Scientist: Which surface does this nanobody cover on its target, a bacterial nucleotidyltransferase domain-containing protein?

The target sequence is MKAQLVETLLDAIPACRAIYRFGSWGTDMQRPDSDIDLAVLPLQPLDPVYRWELAQTLASQAGRDVDLVDLLRASTVLRMQVVAHGERLYCADETETEQFEDVVFSSYARLNEERREILADVRHRGNIYGR

The starting nanobody is QVQLQESGGGLVQAGGSLRLSCAASGYTVSDYAHGWYRQAPGKEREFVAAIARSGEIKYADSVKGRFTISRDNAKNTVYLQMNSLKPEDTAVYYCAAHDILSGGRTYWGQGTQVTVSS

This is the structural model for those sequences.
């Protein structure tokens, strides 16, 4: 199943840089009706209709729903979920893919630093006023 | 050779209707997904409606309930029925065919102008 889905993605996305699985499908936590969560790193952002049709093609092959994420369009949080908690199914160049993942980790760390500063400020204000 | 020819555009009063046609040649219309897109002056091209190879249909929120995409396999043509037209629907409308199976190609028509006057 994984190999067939990867082959379909590589045929449909010229110069595809990487493919990931995320979520519970393909793990020991998979349920029989689990959706398939796939993410791609294309060379150029995918057309939304194209991505939608491709997801339906994959769902027909798999016999269950497929969520297909374009990592060039995804949020920092979603990129981090895929990279940190997903599985790399394909990469065209290991060094280039590692560089992409490093950027995702850096971006997520920066986002968390901003959150920590906001939360610390809220605690300080609350402590001063004795809530 | 894959070609798409849009027709049916024109000038229409607000609240009116138009039917756009996208005549396909060089391929069988049911073998590809199709989309309608539009581009107003000074704006980026935006998604309007799509029909998958399976026949499943998707609309942009801005046109849902007013526009209807359909496909006639016998005429090898995709249609966009546009009802309750508004001035903000004024744009050049493009048909696109998406070929997943032959290396991920998208084919575009030349566009047809739709102008909705108040």
């Amino acid at each position: 199943m994984k190999a067939q889905l990867v082959e379909t993605l590589l045929d449909a996305i010229p110069a595809c840089r990487a493919i990931y699985r995320f979520g519970s499908w393909g793990t020991d936590m998979q349920r029989p009706d689990s959706d398939i969560d796939l993410a791609v790193l294309p060379l150029q952002p995918l057309d939304p209709v194209y991505r939608w049709e491709l997801a339906q093609t994959l769902a027909s092959q798999a016999g269950r729903d497929v969520d297909l994420v374009d990592l060039l369009r995804a949020s920092t949080v979603l990129r981090m979920q895929v990279v940190a908690h997903g599985e790399r199914l394909y990469c065209a160049d290991e060094t280039e893919t590692e560089q992409f993942e490093d950027v995702v980790f850096s971006s997520y760390a920066r986002l968390n630093e901003e959150r920590r500063e906001i939360l610390a400020d809220v605690r300080h204000r609350g402590n001063i006023y004795g809530r | 050779q894959v070609q798409l020819q849009e027709s049916g555009g024109g000038l229409v009063q607000a609240g009116g209707s138009l039917r756009l046609s996208c005549a396909a040649s060089g391929y069988t219309v049911s073998d590809y997904a199709h989309g309608w897109y539009r581009q107003a002056p000074g704006k980026e091209r935006e998604f309007v409606a799509a029909i998958a190879r399976s026949g499943e249909i998707k609309y942009a929120d801005s046109v849902k309930g007013r526009f209807t995409i359909s496909r006639d396999n016998a005429k090898n043509t995709v249609y966009l029925q546009m009802n309750s037209l508004k001035p903000e629907d004024t744009a050049v409308y493009y048909c696109a065919a998406h070929d997943i199976l032959s290396g991920g190609r998208t084919y575009w028509g030349q566009g047809t102008q739709v102008t909705v006057s108040s």

Colleague: Mainly one helical face, where target V49, Y50, W52 and L54 offer nonpolar surface beside E53 and T57, plus D47 in the adjoining loop. Numbering is sequential along each chain, without an antibody scheme. All structures and binding effects here are computed, so experiments could show something different.

Scientist: What does A52->S do in the nanobody's CDR2?

Colleague: Predicted binding is weaker, so the starting design remains the parent sequence. The alanine rests against target W52. A hydroxyl may suit that aromatic surface poorly, though the variant has no reliable pose to confirm this.

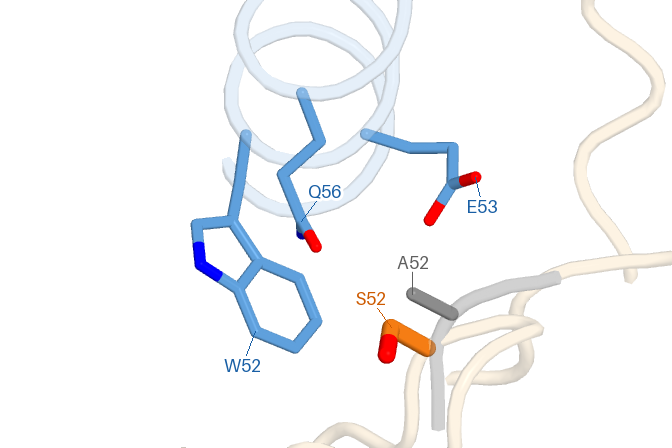
A52->S near target W52, E53 and Q56, with the old side chain gray, the new one orange and target residues blue. Here and below, any dashes link polar atoms that lie close in one sampled model; only those that persist from model to model count as bonds in the text.

Scientist: And R105->S, in CDR3?

Colleague: It is predicted to bind more tightly and becomes the parent sequence. Both side chains only graze target Y50, so the contacts don't explain the gain.

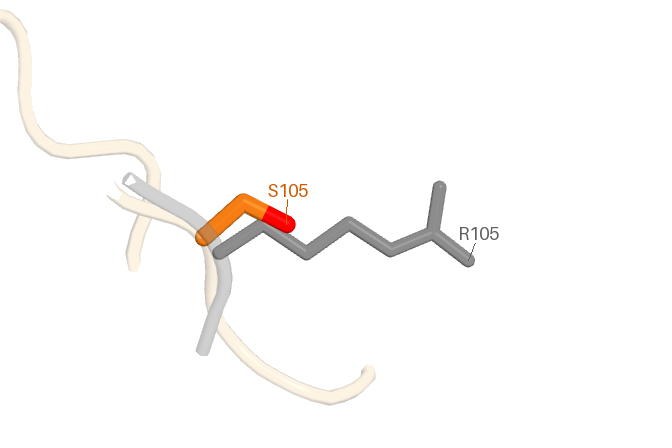
R105->S, with no target residue close enough to draw.

Scientist: What about E56->M in CDR2?

Colleague: Predicted binding is essentially unchanged, and glutamate stays. Either residue lies against target W52, suggesting that this contact doesn't need a charge.

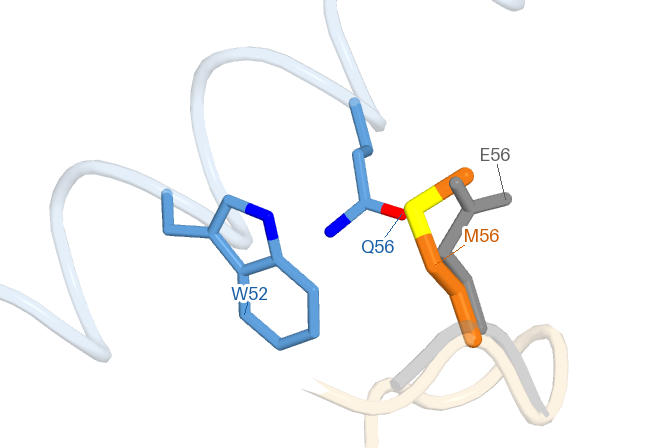
E56->M beside target W52 and Q56.

Scientist: How does R53->P fare in the same loop?

Colleague: Predicted binding is greatly reduced. The arginine leans on target E53, forms a salt bridge with it and hydrogen-bonds to target T57. The variant cannot be placed with confidence, but proline has neither the charge nor the hydrogen-bond donors, and it may distort the loop.

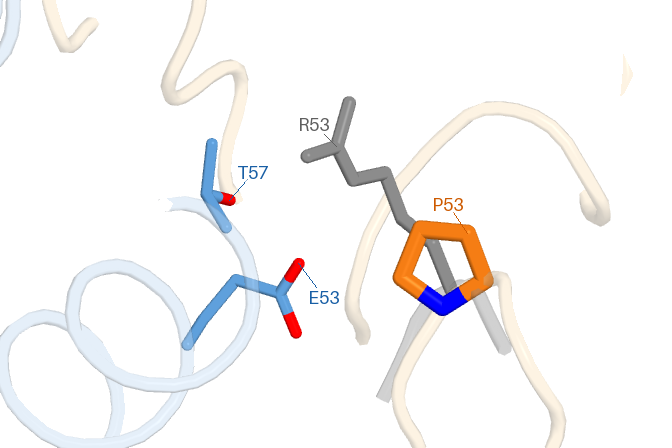
R53->P with target E53 and T57.

Scientist: This step combines CDR2 and CDR3 substitutions, S54->N + D99->G. What follows?

Colleague: The pair is predicted to bind far more weakly, with no dependable pose. In the parent sequence, binder S54 only brushes target Q56, as binder D99 does target Y50. Glycine might loosen CDR3, but neither substitution can be blamed alone.

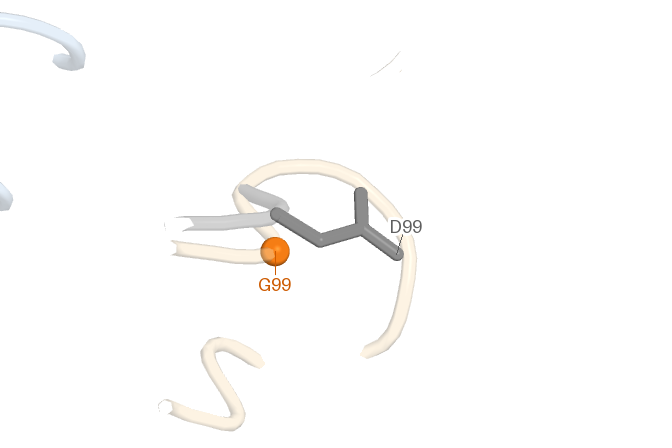
D99->G, with no target residue near enough to show.

Scientist: What happens with I100->V in CDR3?

Colleague: Predicted binding is improved, and valine joins the parent sequence. Isoleucine sits against target Y50, E53, L54 and T57, and valine keeps all but T57. Hydrogen bonds also appear from binder S54 to target Q56 and from the binder's G103 backbone to target D11. The smaller side chain may let both loops settle against the target.

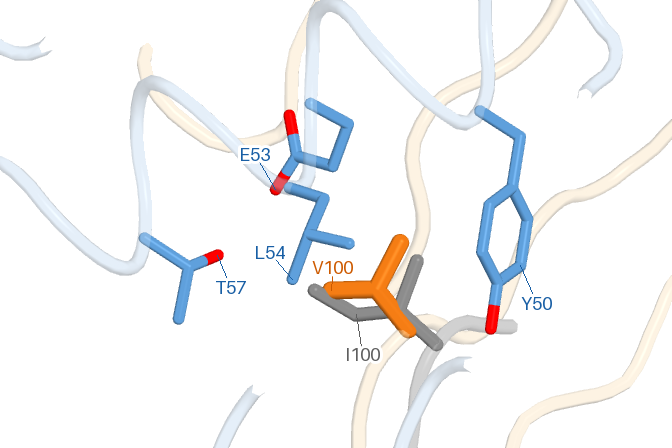
I100->V among target Y50, E53, L54 and T57.

Scientist: Back in CDR2, what about E56->D?

Colleague: There is little change in predicted binding, so it isn't carried forward. The shorter acid still meets target W52. As with methionine, the position appears tolerant.

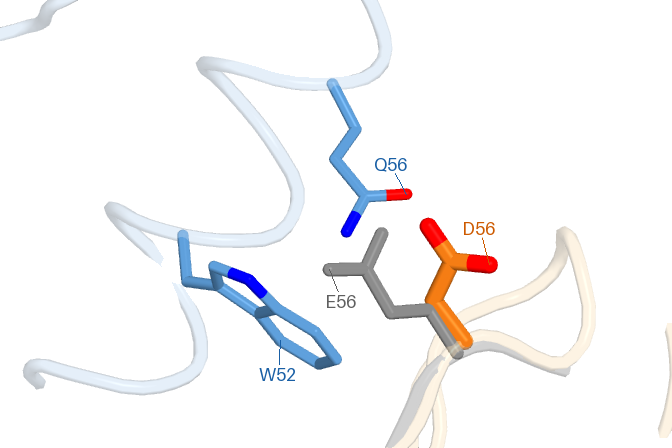
E56->D next to target W52 and Q56.

Scientist: And V100->W in CDR3?

Colleague: Predicted binding is much weaker. Valine nestles among target Y50, E53 and L54, where a bulky indole probably cannot fit. No trustworthy pose emerges to show its contacts.

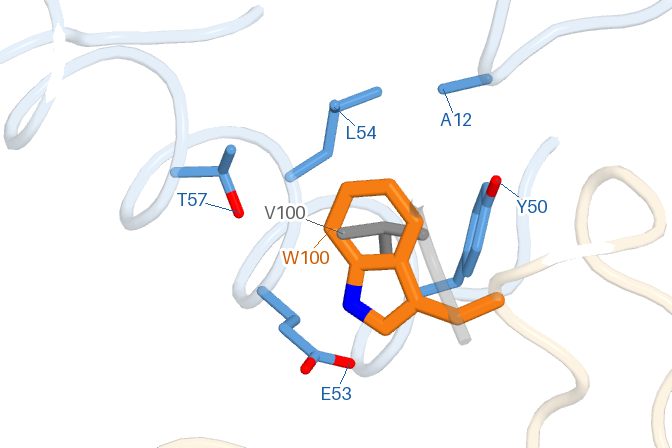
V100->W with target A12, Y50, E53, L54 and T57.

Scientist: What does R53->Y do in CDR2?

Colleague: It is predicted to bind much more weakly, and its placement is uncertain. Arginine provides a salt bridge and a backbone hydrogen bond with target E53, plus a hydrogen bond to target T57. Tyrosine, like proline, removes the positive charge, which plausibly matters opposite that glutamate.

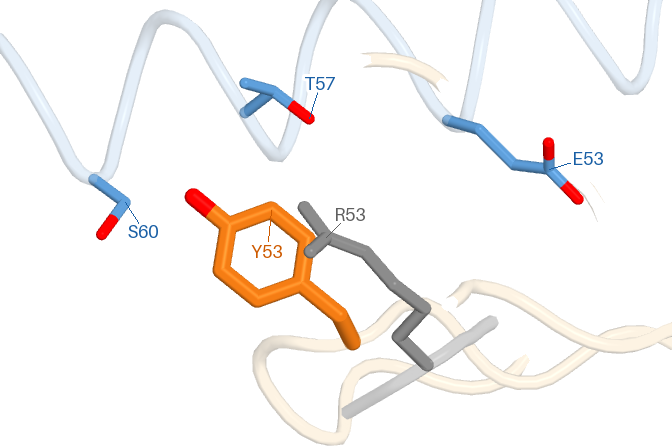
R53->Y near target E53, T57 and S60.

Scientist: How about D99->V in CDR3?

Colleague: Predicted binding is sharply reduced. Either residue hardly reaches target Y50. Elsewhere, binder E56 gains a hydrogen bond to target Q56 and binder L101 meets target T57, while binder H98 loses its packing against target D47. The loop may shift unfavorably, but these contacts don't account for so large a drop.

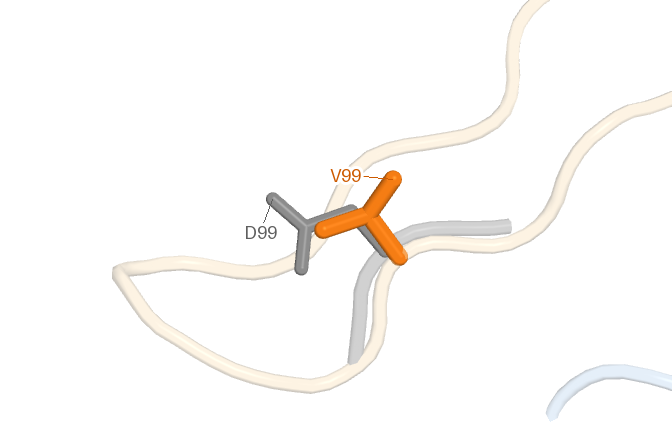
D99->V, with no target residue within drawing range.

Scientist: What comes of A50->I in CDR2?

Colleague: Far weaker binding is predicted. The alanine's methyl group tucks against target V49 and W52. Isoleucine probably crowds them, though there is no reliable structure to inspect.

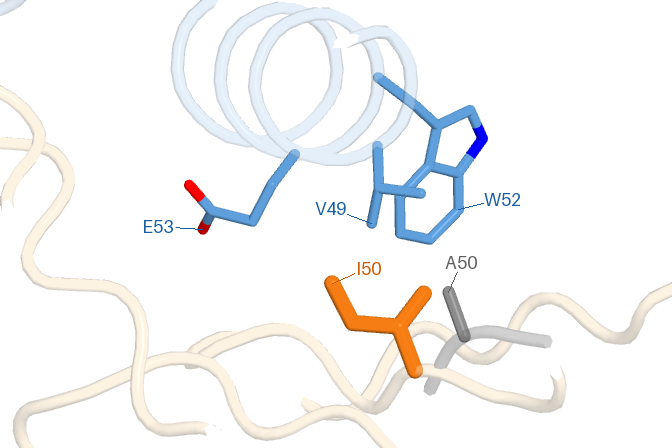
A50->I beside target V49, W52 and E53.

Scientist: And K58->I, also in CDR2?

Colleague: Predicted binding is greatly reduced. Lysine lies along target W52, close to the like charge of target R51. Isoleucine removes that charge and still touches the tryptophan, but the hydrogen bonds from binder S54 and G103 to target Q56 and D11 disappear. A branched side chain may disturb how the nanobody sits.

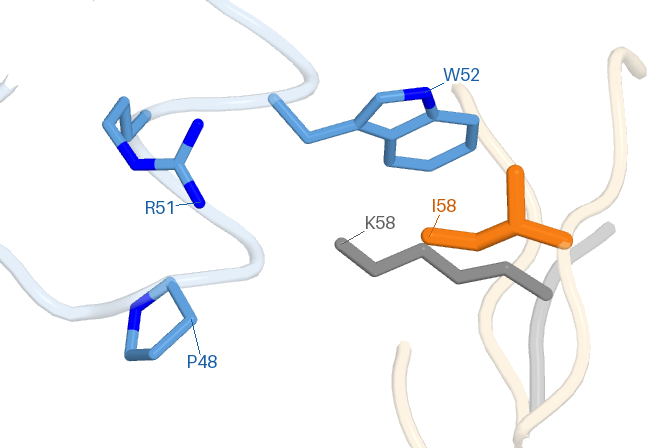
K58->I with target P48, R51 and W52.

Scientist: What about the step A50->V + G103->L, in CDR2 and CDR3?

Colleague: That variant is predicted to bind far more weakly and has no convincing pose. Valine may crowd target V49 and W52, where alanine fits, and leucine may disrupt the glycine's backbone hydrogen bond to target D11. Their effects can't be separated here.

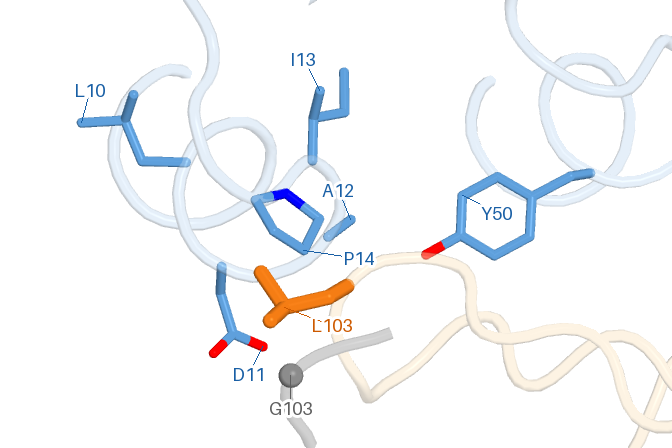
G103->L laid onto the earlier design's pose, near target L10, D11, A12, I13, P14 and Y50.

Scientist: How does V100->L compare in CDR3?

Colleague: Predicted binding is much weaker, and leucine's contacts are unresolved. Valine fits against target Y50, E53 and L54. Leucine is the same size as the original isoleucine, so shape probably matters too: valine and isoleucine both branch next to the backbone, while leucine branches farther out.

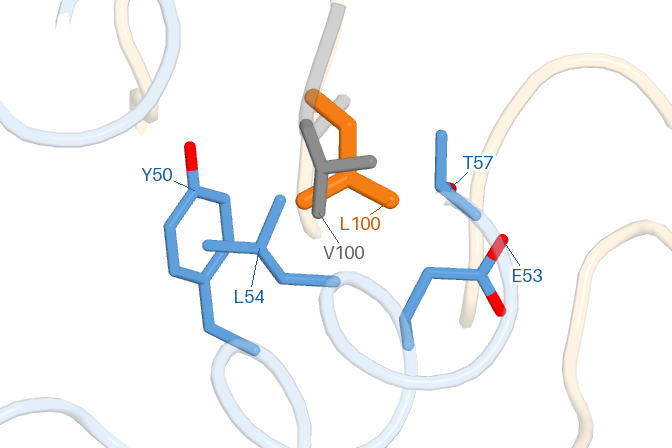
V100->L among target Y50, E53, L54 and T57.

Scientist: And D99->R + S102->N, both in CDR3?

Colleague: Predicted binding is stronger, and both enter the parent sequence. Binder position 99 still only skims target Y50, and binder position 102 keeps its backbone hydrogen bond to target D11. Binder L101 now rests on target T57, but it also does so with D99->V, so that contact alone doesn't explain the gain. Neither substitution can be credited separately.

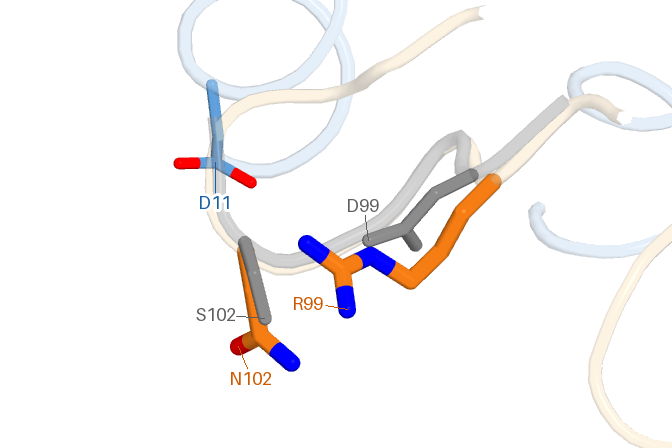
D99->R + S102->N with target D11.

Scientist: Which design comes out best overall?

Colleague: The one carrying D99->R + I100->V + S102->N + R105->S. It is predicted to bind far more tightly than the starting nanobody, and its interface is modelled with confidence.

Its sequence is QVQLQESGGGLVQAGGSLRLSCAASGYTVSDYAHGWYRQAPGKEREFVAAIARSGEIKYADSVKGRFTISRDNAKNTVYLQMNSLKPEDTAVYYCAAHRVLNGGSTYWGQGTQVTVSS

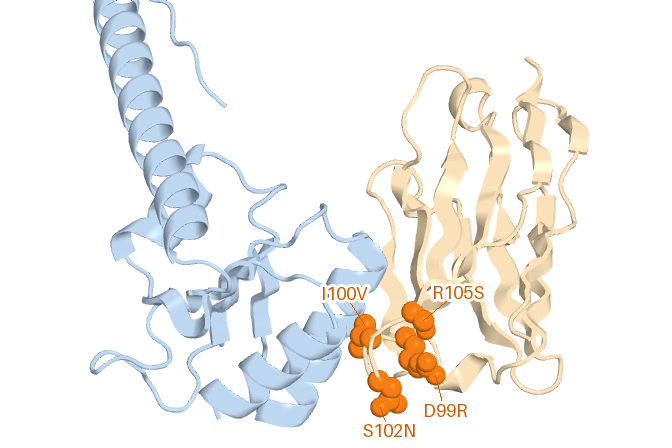
The whole final complex, with the target pale blue, the binder pale orange and side chains that differ from the start as orange spheres.

Scientist: So what does this target want from a binder?

Colleague: The predictions favor small, nonpolar alanines at binder positions 50 and 52 against target W52, arginine at binder 53 opposite target E53, and compact valine at binder 100 among target Y50, E53, L54 and, in the final model, T57. Lysine is preferred to isoleucine at binder 58, while binder 56 accepts glutamate, aspartate or methionine.

Around these, binder Y37, F47 and H98 cover the patch formed by target D47 and V49, and binder A33 meets target E53, though no step tests them. Binder S54 hydrogen-bonds to target Q56, and the backbone at binder 102 and 103 reaches target D11. Serine at binder 105 and the pairing of binder R99 with N102 are also favored, for unclear reasons.

On the binder, the predictions argue against extra bulk at 50, serine at 52, losing the arginine at 53, valine at 99, and leucine or tryptophan at 100.